The starting design was a 122-residue nanobody (VHH) modelled against a Barwin domain-containing protein from Malvoideae. All structures and effects on binding described here came from computer prediction, not from experiments.

Target sequence: MEPCSMWTACASKRAFRIGVLCAIPTPVAKVMAKRRKRTQNGPNEEHITINSRLCADLPTHGSSMAAEDATAYWTDYKVIENDWSLTKVGVYCSQFPEYAYKTFEWRNKYYWTAFCGPEIPKPQSRCGLCLKVSNTANGKSVTVRVLDTCTRPSLDLDYPAFSEIMDDKGRQDGHLTVNYEFVDCGDDPTIRLHHEL

Starting nanobody: DVQLVESGGGLVQPGGSLRLSCAASGFTFDVYSMGWFRQAPGKEREFIGAIEKGNGSTFYAVSVKGRFTISRDNSKNTLYLQMNSLRPEDTAVYYCAASLDRGFPLIVFAYWGQGTLVTVSS

In silico complex, binder last:
Amino acid sequence: MEPCSMWTACASKRAFRIGVLCAIPTPVAKVMAKRRKRTQNGPNEEHITINSRLCADLPTHGSSMAAEDATAYWTDYKVIENDWSLTKVGVYCSQFPEYAYKTFEWRNKYYWTAFCGPEIPKPQSRCGLCLKVSNTANGKSVTVRVLDTCTRPSLDLDYPAFSEIMDDKGRQDGHLTVNYEFVDCGDDPTIRLHHEL
Amino acid sequence: DVQLVESGGGLVQPGGSLRLSCAASGFTFDVYSMGWFRQAPGKEREFIGAIEKGNGSTFYAVSVKGRFTISRDNSKNTLYLQMNSLRPEDTAVYYCAASLDRGFPLIVFAYWGQGTLVTVSS
């Protein structure tokens, strides 16, 4: 677990004009460079040099959006106790009526996650999308729906989803090394509109 | 647009009490976790405590546990810090901060106020 003192120092040094830098201490290039090394399939340097346009204006080219060697933490949304209510849990996406008032069937189709990867830089555009998350240590995977956001580039899986794919070391450490890929949720075409925006 | 404005700082005697407020604007307060930090002259910024988004679970640093209470009023977009049994070592500039993270396993505060001074002396 990262100590609170690291957070304080980061925030104070980057306080005013770039307040989000502390939230993304690991450069996007570092994550993409690890993906290149792991795949060994040739140069993916264009992916590493992702400009701000890719983060803001996702293409309609049909490109799969994925990352390797990302860190997944967990959180406890207590979705059953909260009747899968976005508002009762207080997730980021609850502030938007098109998600807060989704049917129970939609809300409980997948366990939830927070998502802060660079692939979708605008937090609202993350809402409703689905990720297939695979633990690199054991190959287990789970599909989760993004209903929350976070400050640093990572995933925060609801504990039931984390526990489905965790290995013994990850259970002790409280985090996993995962690959993730955006996938079709198989339900609502409006999710594709938010993704493409 | 995001603004956090602390108020309520001042001079207080040891053993006294003080209540700080943090007014928030420019974001949907209810879906942010909030925290208090302090910084004494020449020292690093110190975490005091936080209150999670959603159900409002709280966490405190050992140095203030039992003396300080964090609360929030979502209808007023305001975070509070009630400080009791104040000591000279509580003298610092107090900052409120906001995060989209929940408090487990790790929380990063991205937005900060400009601070309010609290002085505890005889």
């Amino acid at each position: 677990m990262e100590p609170c003192s690291m957070w304080t120092a980061c925030a104070s040094k980057r306080a005013f004009r770039i307040g989000v830098l502390c939230a993304i201490p690991t450069p996007v290039a570092k994550v993409m460079a690890k993906r290149r090394k792991r795949t060994q399939n040739g140069p993916n340097e264009e992916h590493i040099t992702i400009n701000s346009r890719l983060c803001a204006d996702l293409p309609t080219h049909g490109s799969s959006m994925a990352a390797e060697d990302a860190t997944a933490y967990w959180t406890d949304y207590k979705v059953i106790e909260n009747d899968w209510s976005l508002t009762k849990v207080g997730v980021y996406c609850s502030q938007f009526p098109e998600y807060a008032y989704k049917t129970f069937e939609w809300r409980n189709k997948y366990y939830w996650t927070a998502f802060c990867g660079p692939e979708i830089p605008k937090p609202q555009s993350r809402c409703g999308l689905c990720l297939k998350v695979s633990n690199t240590a054991n190959g287990k995977s789970v599909t989760v729906r993004v209903l929350d956001t976070c400050t640093r580039p990572s995933l925060d899986l609801d504990y039931p989803a984390f526990s489905e794919i965790m290995d013994d070391k990850g259970r002790q450490d409280g985090h996993l090394t995962v690959n993730y890929e955006f996938v079709d949720c198989g339900d609502d075409p409006t999710i594709r509109l938010h993704h493409e925006l | 647009d995001v603004q956090l404005v602390e108020s309520g700082g001042g001079l207080v005697q040891p053993g006294g009490s003080l209540r700080l407020s943090c007014a928030a604007s420019g974001f949907t307060f209810d879906v942010y976790s909030m925290g208090w930090f302090r910084q004494a002259p020449g020292k690093e910024r110190e975490f005091i405590g936080a209150i999670e988004k959603g159900n409002g679970s709280t966490f405190y640093a050992v140095s203030v546990k039992g003396r300080f209470t964090i609360s929030r009023d979502n209808s007023k977009n305001t975070l509070y810090l009630q400080m009791n049994s104040l000591r000279p070592e509580d003298t610092a500039v107090y900052y409120c901060a906001a995060s989209l993270d929940r408090g487990f396993p790790l929380i990063v505060f991205a937005y900060w106020g400009q601070g309010t001074l609290v002085t505890v002396s005889s």

Numbering runs sequentially along each chain rather than by an antibody scheme, and residues belong to the binder unless marked as the target's.

CDR1 lay against a helical part of the target, with T28 hydrogen-bonded to target Q95 and V31 resting on target V91 and Y92. From CDR2, K53 formed a salt bridge with target D148. CDR3 covered the most ground: L100, D101, L106 and V108 lined the target loop from T149 to R152, while R102, F104 and P105 met the target stretch from Y73 to Y77. Framework residue W112 touched target A11. This design served as the first running best.

## Mutant 1: K53R

K53R made the modelled interaction weaker. The CDR2 lysine had paired with target D148, and with arginine there the binder could not be placed reliably. Arginine keeps the positive charge but is longer and ends in a broad, flat group, so charge alone was apparently not enough at this site.

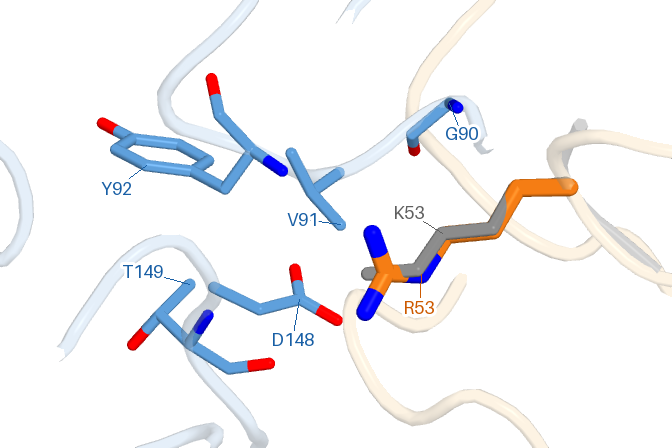
K53R overlaid on the earlier pose, with the old side chain in gray, the new one in orange and target G90, V91, Y92, D148 and T149 in blue. Throughout, dashed lines are the polar contacts of just the one model drawn; the text counts only contacts that most of the models share.

## Mutant 2: S99A

With S99A, the modelled interface deteriorated. This CDR3 serine had only grazed target T151, yet the mutant had no dependable pose. The lost hydroxyl may have helped shape the loop, but so slight a contact does not explain the result.

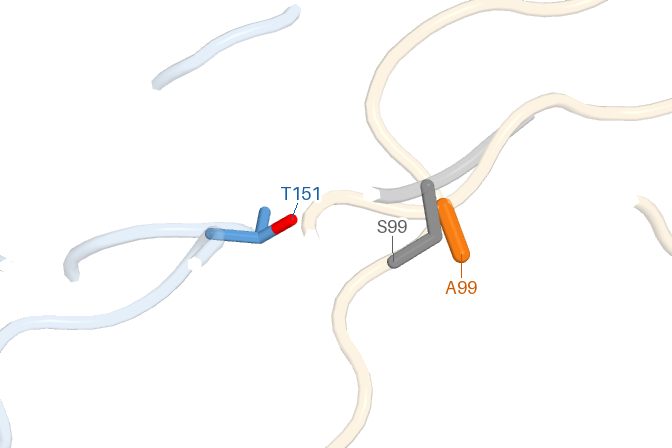
S99A overlaid on the earlier pose, beside target T151.

## Mutant 3: D101N

The mutation D101N weakened the modelled interaction. In CDR3, the aspartate had lain against target C150 and T151 and hydrogen-bonded to the latter's backbone, whereas the mutant's placement was uncertain. Asparagine is nearly the same size but neutral, which suggests that the carboxylate, a better hydrogen-bond acceptor, mattered here.

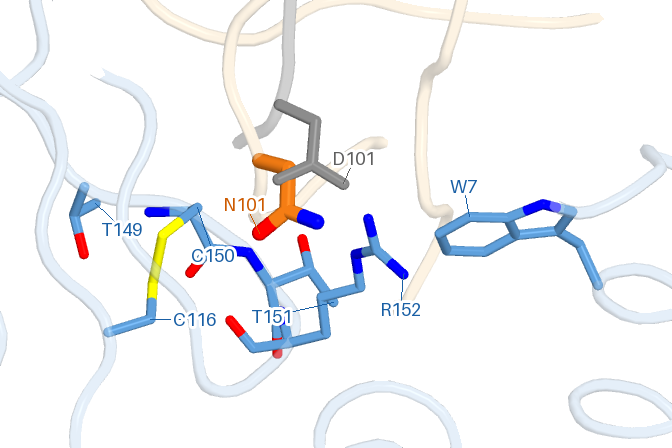
D101N on the earlier pose, with target W7, C116 and T149 through R152.

## Mutant 4: K53N

The modelled interaction got weaker with K53N, leaving the starting design as the running best. Short, uncharged asparagine could not reproduce the salt bridge to target D148, and no convincing pose emerged. Taken with the arginine result, this pointed to a need for both the charge and the shape of lysine.

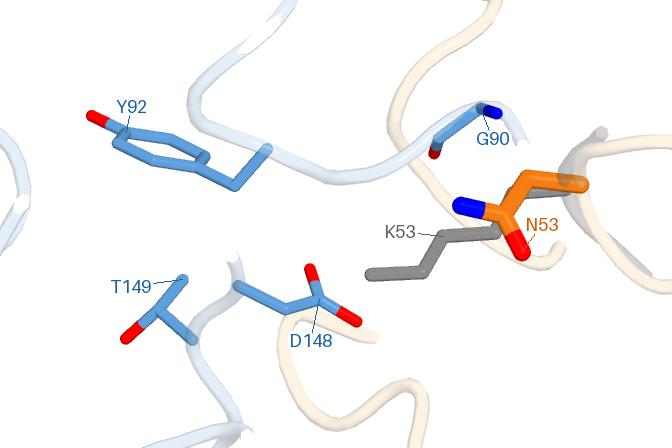
K53N on the earlier pose, near target G90, Y92, D148 and T149.

## Mutant 5: D30Y

D30Y improved the modelled interface, and this mutant became the running best. The CDR1 aspartate had made no consistent contact with the target. Tyrosine settled against target G90 and formed hydrogen bonds to target S94 and to the backbone of target S94 and Q95. The binder shifted, and V31 lost its contact with target V91. The gain probably came from a side chain long enough to reach this helical patch, offering both a ring for packing and a hydroxyl for hydrogen bonding.

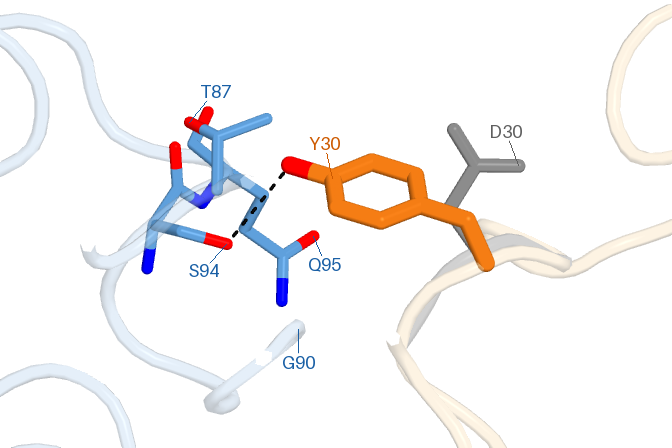
D30Y with target T87, G90, S94 and Q95, the old binder overlaid on the new pose.

## Mutant 6: K53V

Added to the running best, which now carried D30Y, K53V made the modelled interaction far weaker. Valine is short, branched and nonpolar, with no means of pairing with target D148 as lysine had, and the binder found no reliable position. Leaving that acidic residue without its partner is a plausible cause.

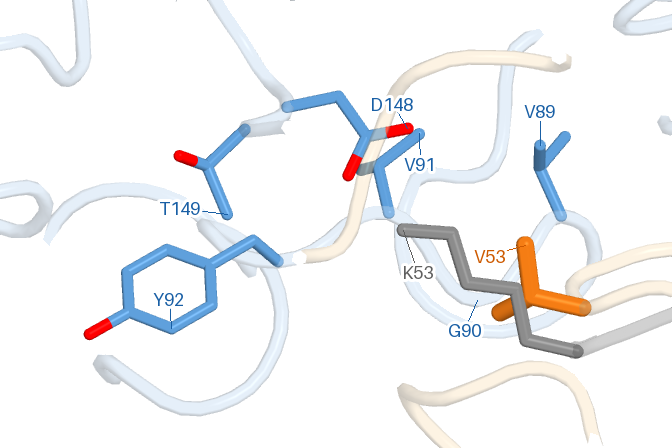
K53V on the earlier pose, among target V89 through Y92, D148 and T149.

## Mutant 7: K53N

When K53N was made alongside D30Y, the modelled interface deteriorated sharply. Once more the charge facing target D148 was removed and the pose became uncertain. The new contacts of Y30 seemingly could not stand in for the salt bridge.

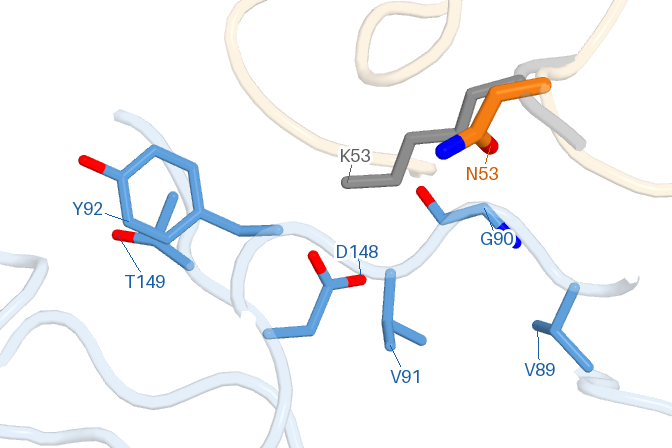
K53N in the D30Y design, overlaid on the earlier pose with target V89 through Y92, D148 and T149.

## Mutant 8: F109M

F109M left the modelled interaction about the same and was not kept. The CDR3 phenylalanine had brushed target A9, C10, A15 and I18. Methionine held no lasting contact, and the binder took a different pose. Those light contacts appear to have contributed little.

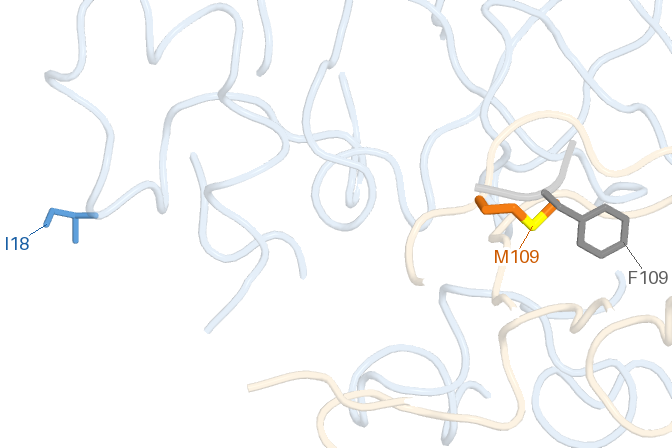
F109M shown with target I18.

## Mutant 9: V31Y

A much weaker modelled interaction followed from V31Y. In the running best, this CDR1 valine had rested on target Y92, but with tyrosine no trustworthy pose was found. A large ring may have crowded a spot that suited a compact side chain. Tyrosine had helped one position earlier, where it replaced a residue with no regular partner on the target.

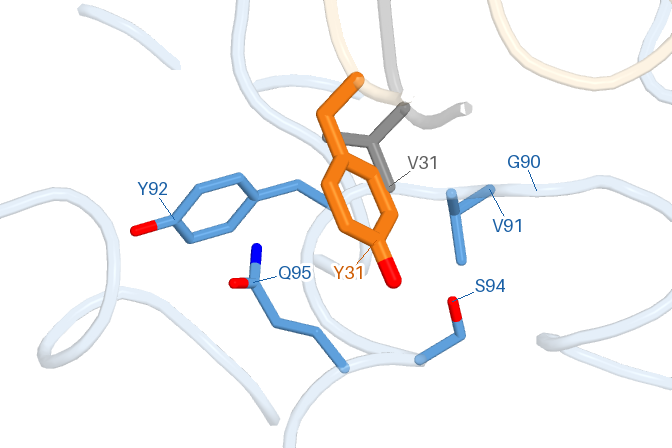
V31Y beside target G90, V91, Y92, S94 and Q95.

## Mutant 10: P105G

P105G caused the modelled interface to deteriorate. Although this CDR3 proline had touched target Y73 in the starting design, it had no stable contact in the running best, and glycine made none either. The pose moved, but direct contacts do not account for the loss. Proline restricts the backbone and glycine frees it, so the loop may have become too flexible.

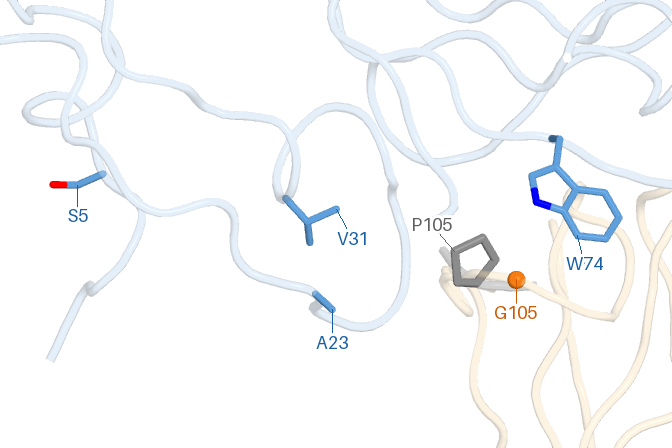
P105G with the target's S5, A23, V31 and W74.

## Mutant 11: R102D

The modelled interaction became far weaker with R102D. This CDR3 arginine had lain along target T75 and Y77 and hydrogen-bonded to the backbone of target V89. The mutant could not be positioned with confidence. Aspartate lacks arginine's reach and hydrogen-bond donors, and its negative charge may also have been unwelcome near target D148 and D156.

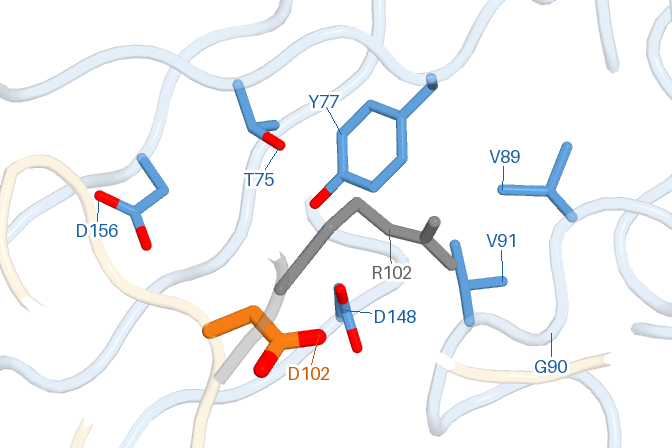
R102D on the earlier pose, with target T75, Y77, V89 through V91, D148 and D156.

## Mutant 12: V108Y

After V108Y, the modelled interface was essentially no better or worse, and the running best stood. In that design, the CDR3 valine had contacted target C10. Tyrosine leaned on target T151 instead, and in the shifted pose R102 gained a hydrogen bond to the backbone of target D76. The old and new contacts seem to have been of similar worth.

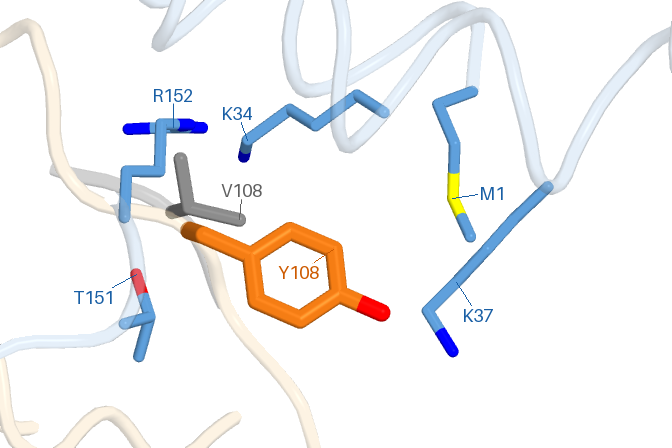
V108Y with target M1, K34, K37, T151 and R152, the old binder overlaid on the new pose.

## Mutant 13: L100A

L100A made little difference to the modelled interaction and was not carried forward. The CDR3 leucine had sat against target Y92 and T149, whereas alanine touched target T149 and C150 and hydrogen-bonded through its own backbone to target T151. As the binder shifted, V31 regained target V91 and V108 met target R152, while I107 lost target W7. This resettling may have offset the smaller side chain.

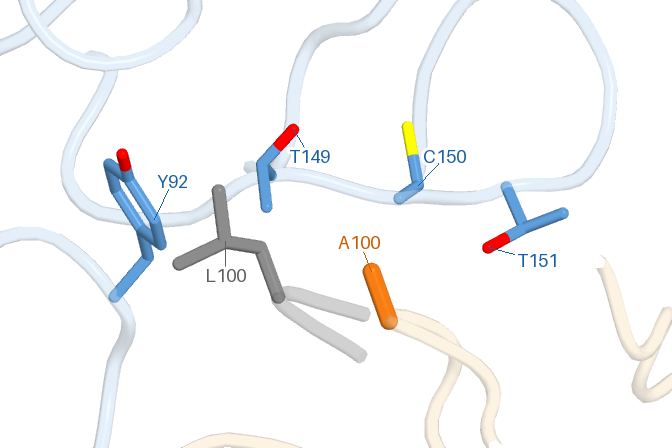
L100A beside target Y92, T149, C150 and T151.

## Mutant 14: L106R

With L106R, the modelled interaction became far stronger, and the mutation joined D30Y in the running best. Leucine at this CDR3 position had rested on target R152. In a different pose, arginine packed against target Y73, hydrogen-bonded to the backbone of target W74 and formed a salt bridge with target D156, all in strands. Its long chain and charged tip suit that mix of aromatic and acidic partners. These gains presumably outweighed any repulsion from target R152, whose positive charge lay close by.

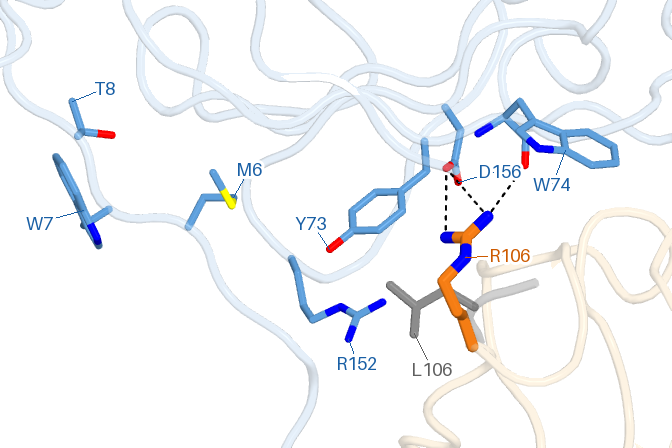
L106R with target M6, W7, T8, Y73, W74, R152 and D156.

## Mutant 15: N55E

The modelled interaction held steady under N55E, which was not retained. The pose shifted, but both asparagine and glutamate at this CDR2 position only skimmed target K88. No salt bridge appeared, a reminder that an acid placed near a lysine does not necessarily pair with it.

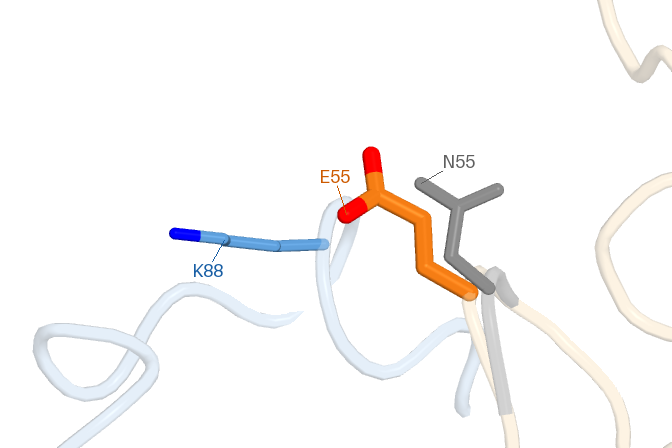
N55E near target K88, the old binder overlaid on the new pose.

## Mutant 16: G54L

G54L made the modelled interface deteriorate severely. The CDR2 glycine had lightly touched target K88, V89 and G90. Leucine packed against target Y77, V89 and G90, but the binder moved: Y30 lost its contact with target T87 and its hydrogen bond to the backbone of target S94, and R102 lost its bond to the backbone of target D76. The added bulk probably displaced more valuable interactions than it supplied.

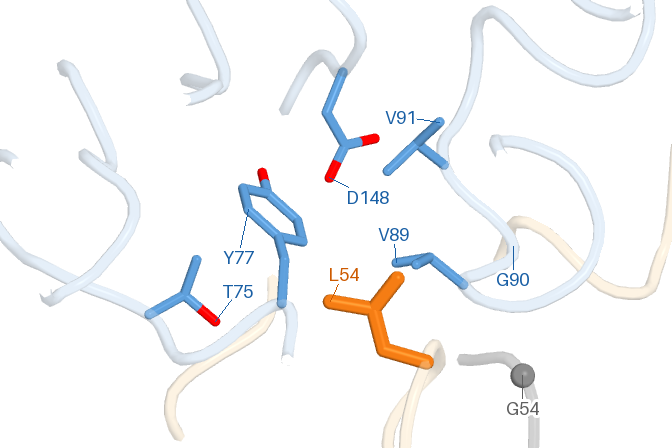
G54L with target T75, Y77, V89 through V91 and D148, the old binder overlaid on the new pose.

## What the predictions favored

The best design overall carried D30Y and L106R. Its modelled interaction was far stronger than that of the start, although the interface was predicted with only moderate confidence.

Final nanobody: DVQLVESGGGLVQPGGSLRLSCAASGFTFYVYSMGWFRQAPGKEREFIGAIEKGNGSTFYAVSVKGRFTISRDNSKNTLYLQMNSLRPEDTAVYYCAASLDRGFPRIVFAYWGQGTLVTVSS

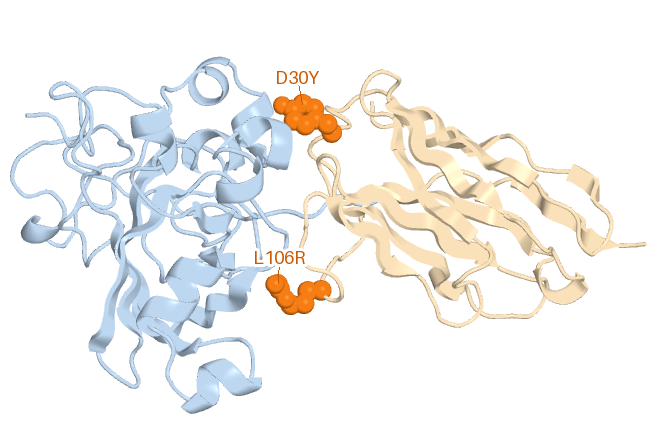
The whole final complex, with the target in pale blue, the binder in pale orange and the D30Y and L106R side chains as orange spheres.

Against the target's helical patch, the predictions favored tyrosine at binder position 30, reaching target S94 and Q95, beside a compact valine at 31. On the target loop, they favored lysine at 53 for target D148 and aspartate at 101 for target T151. Along the target's strands and the adjoining loop, they favored two arginines, with 102 engaging target T75 through Y77 and 106 engaging target Y73, W74 and D156.

Binder positions 55, 100, 108 and 109 each tolerated the one substitution tried, without benefit. The predictions argued against replacing K53, even with arginine, against neutralizing D101 or reversing the charge of R102, and against adding bulk at 31 or 54. They also favored keeping S99 and P105, which made little direct contact but may have held CDR3 in shape.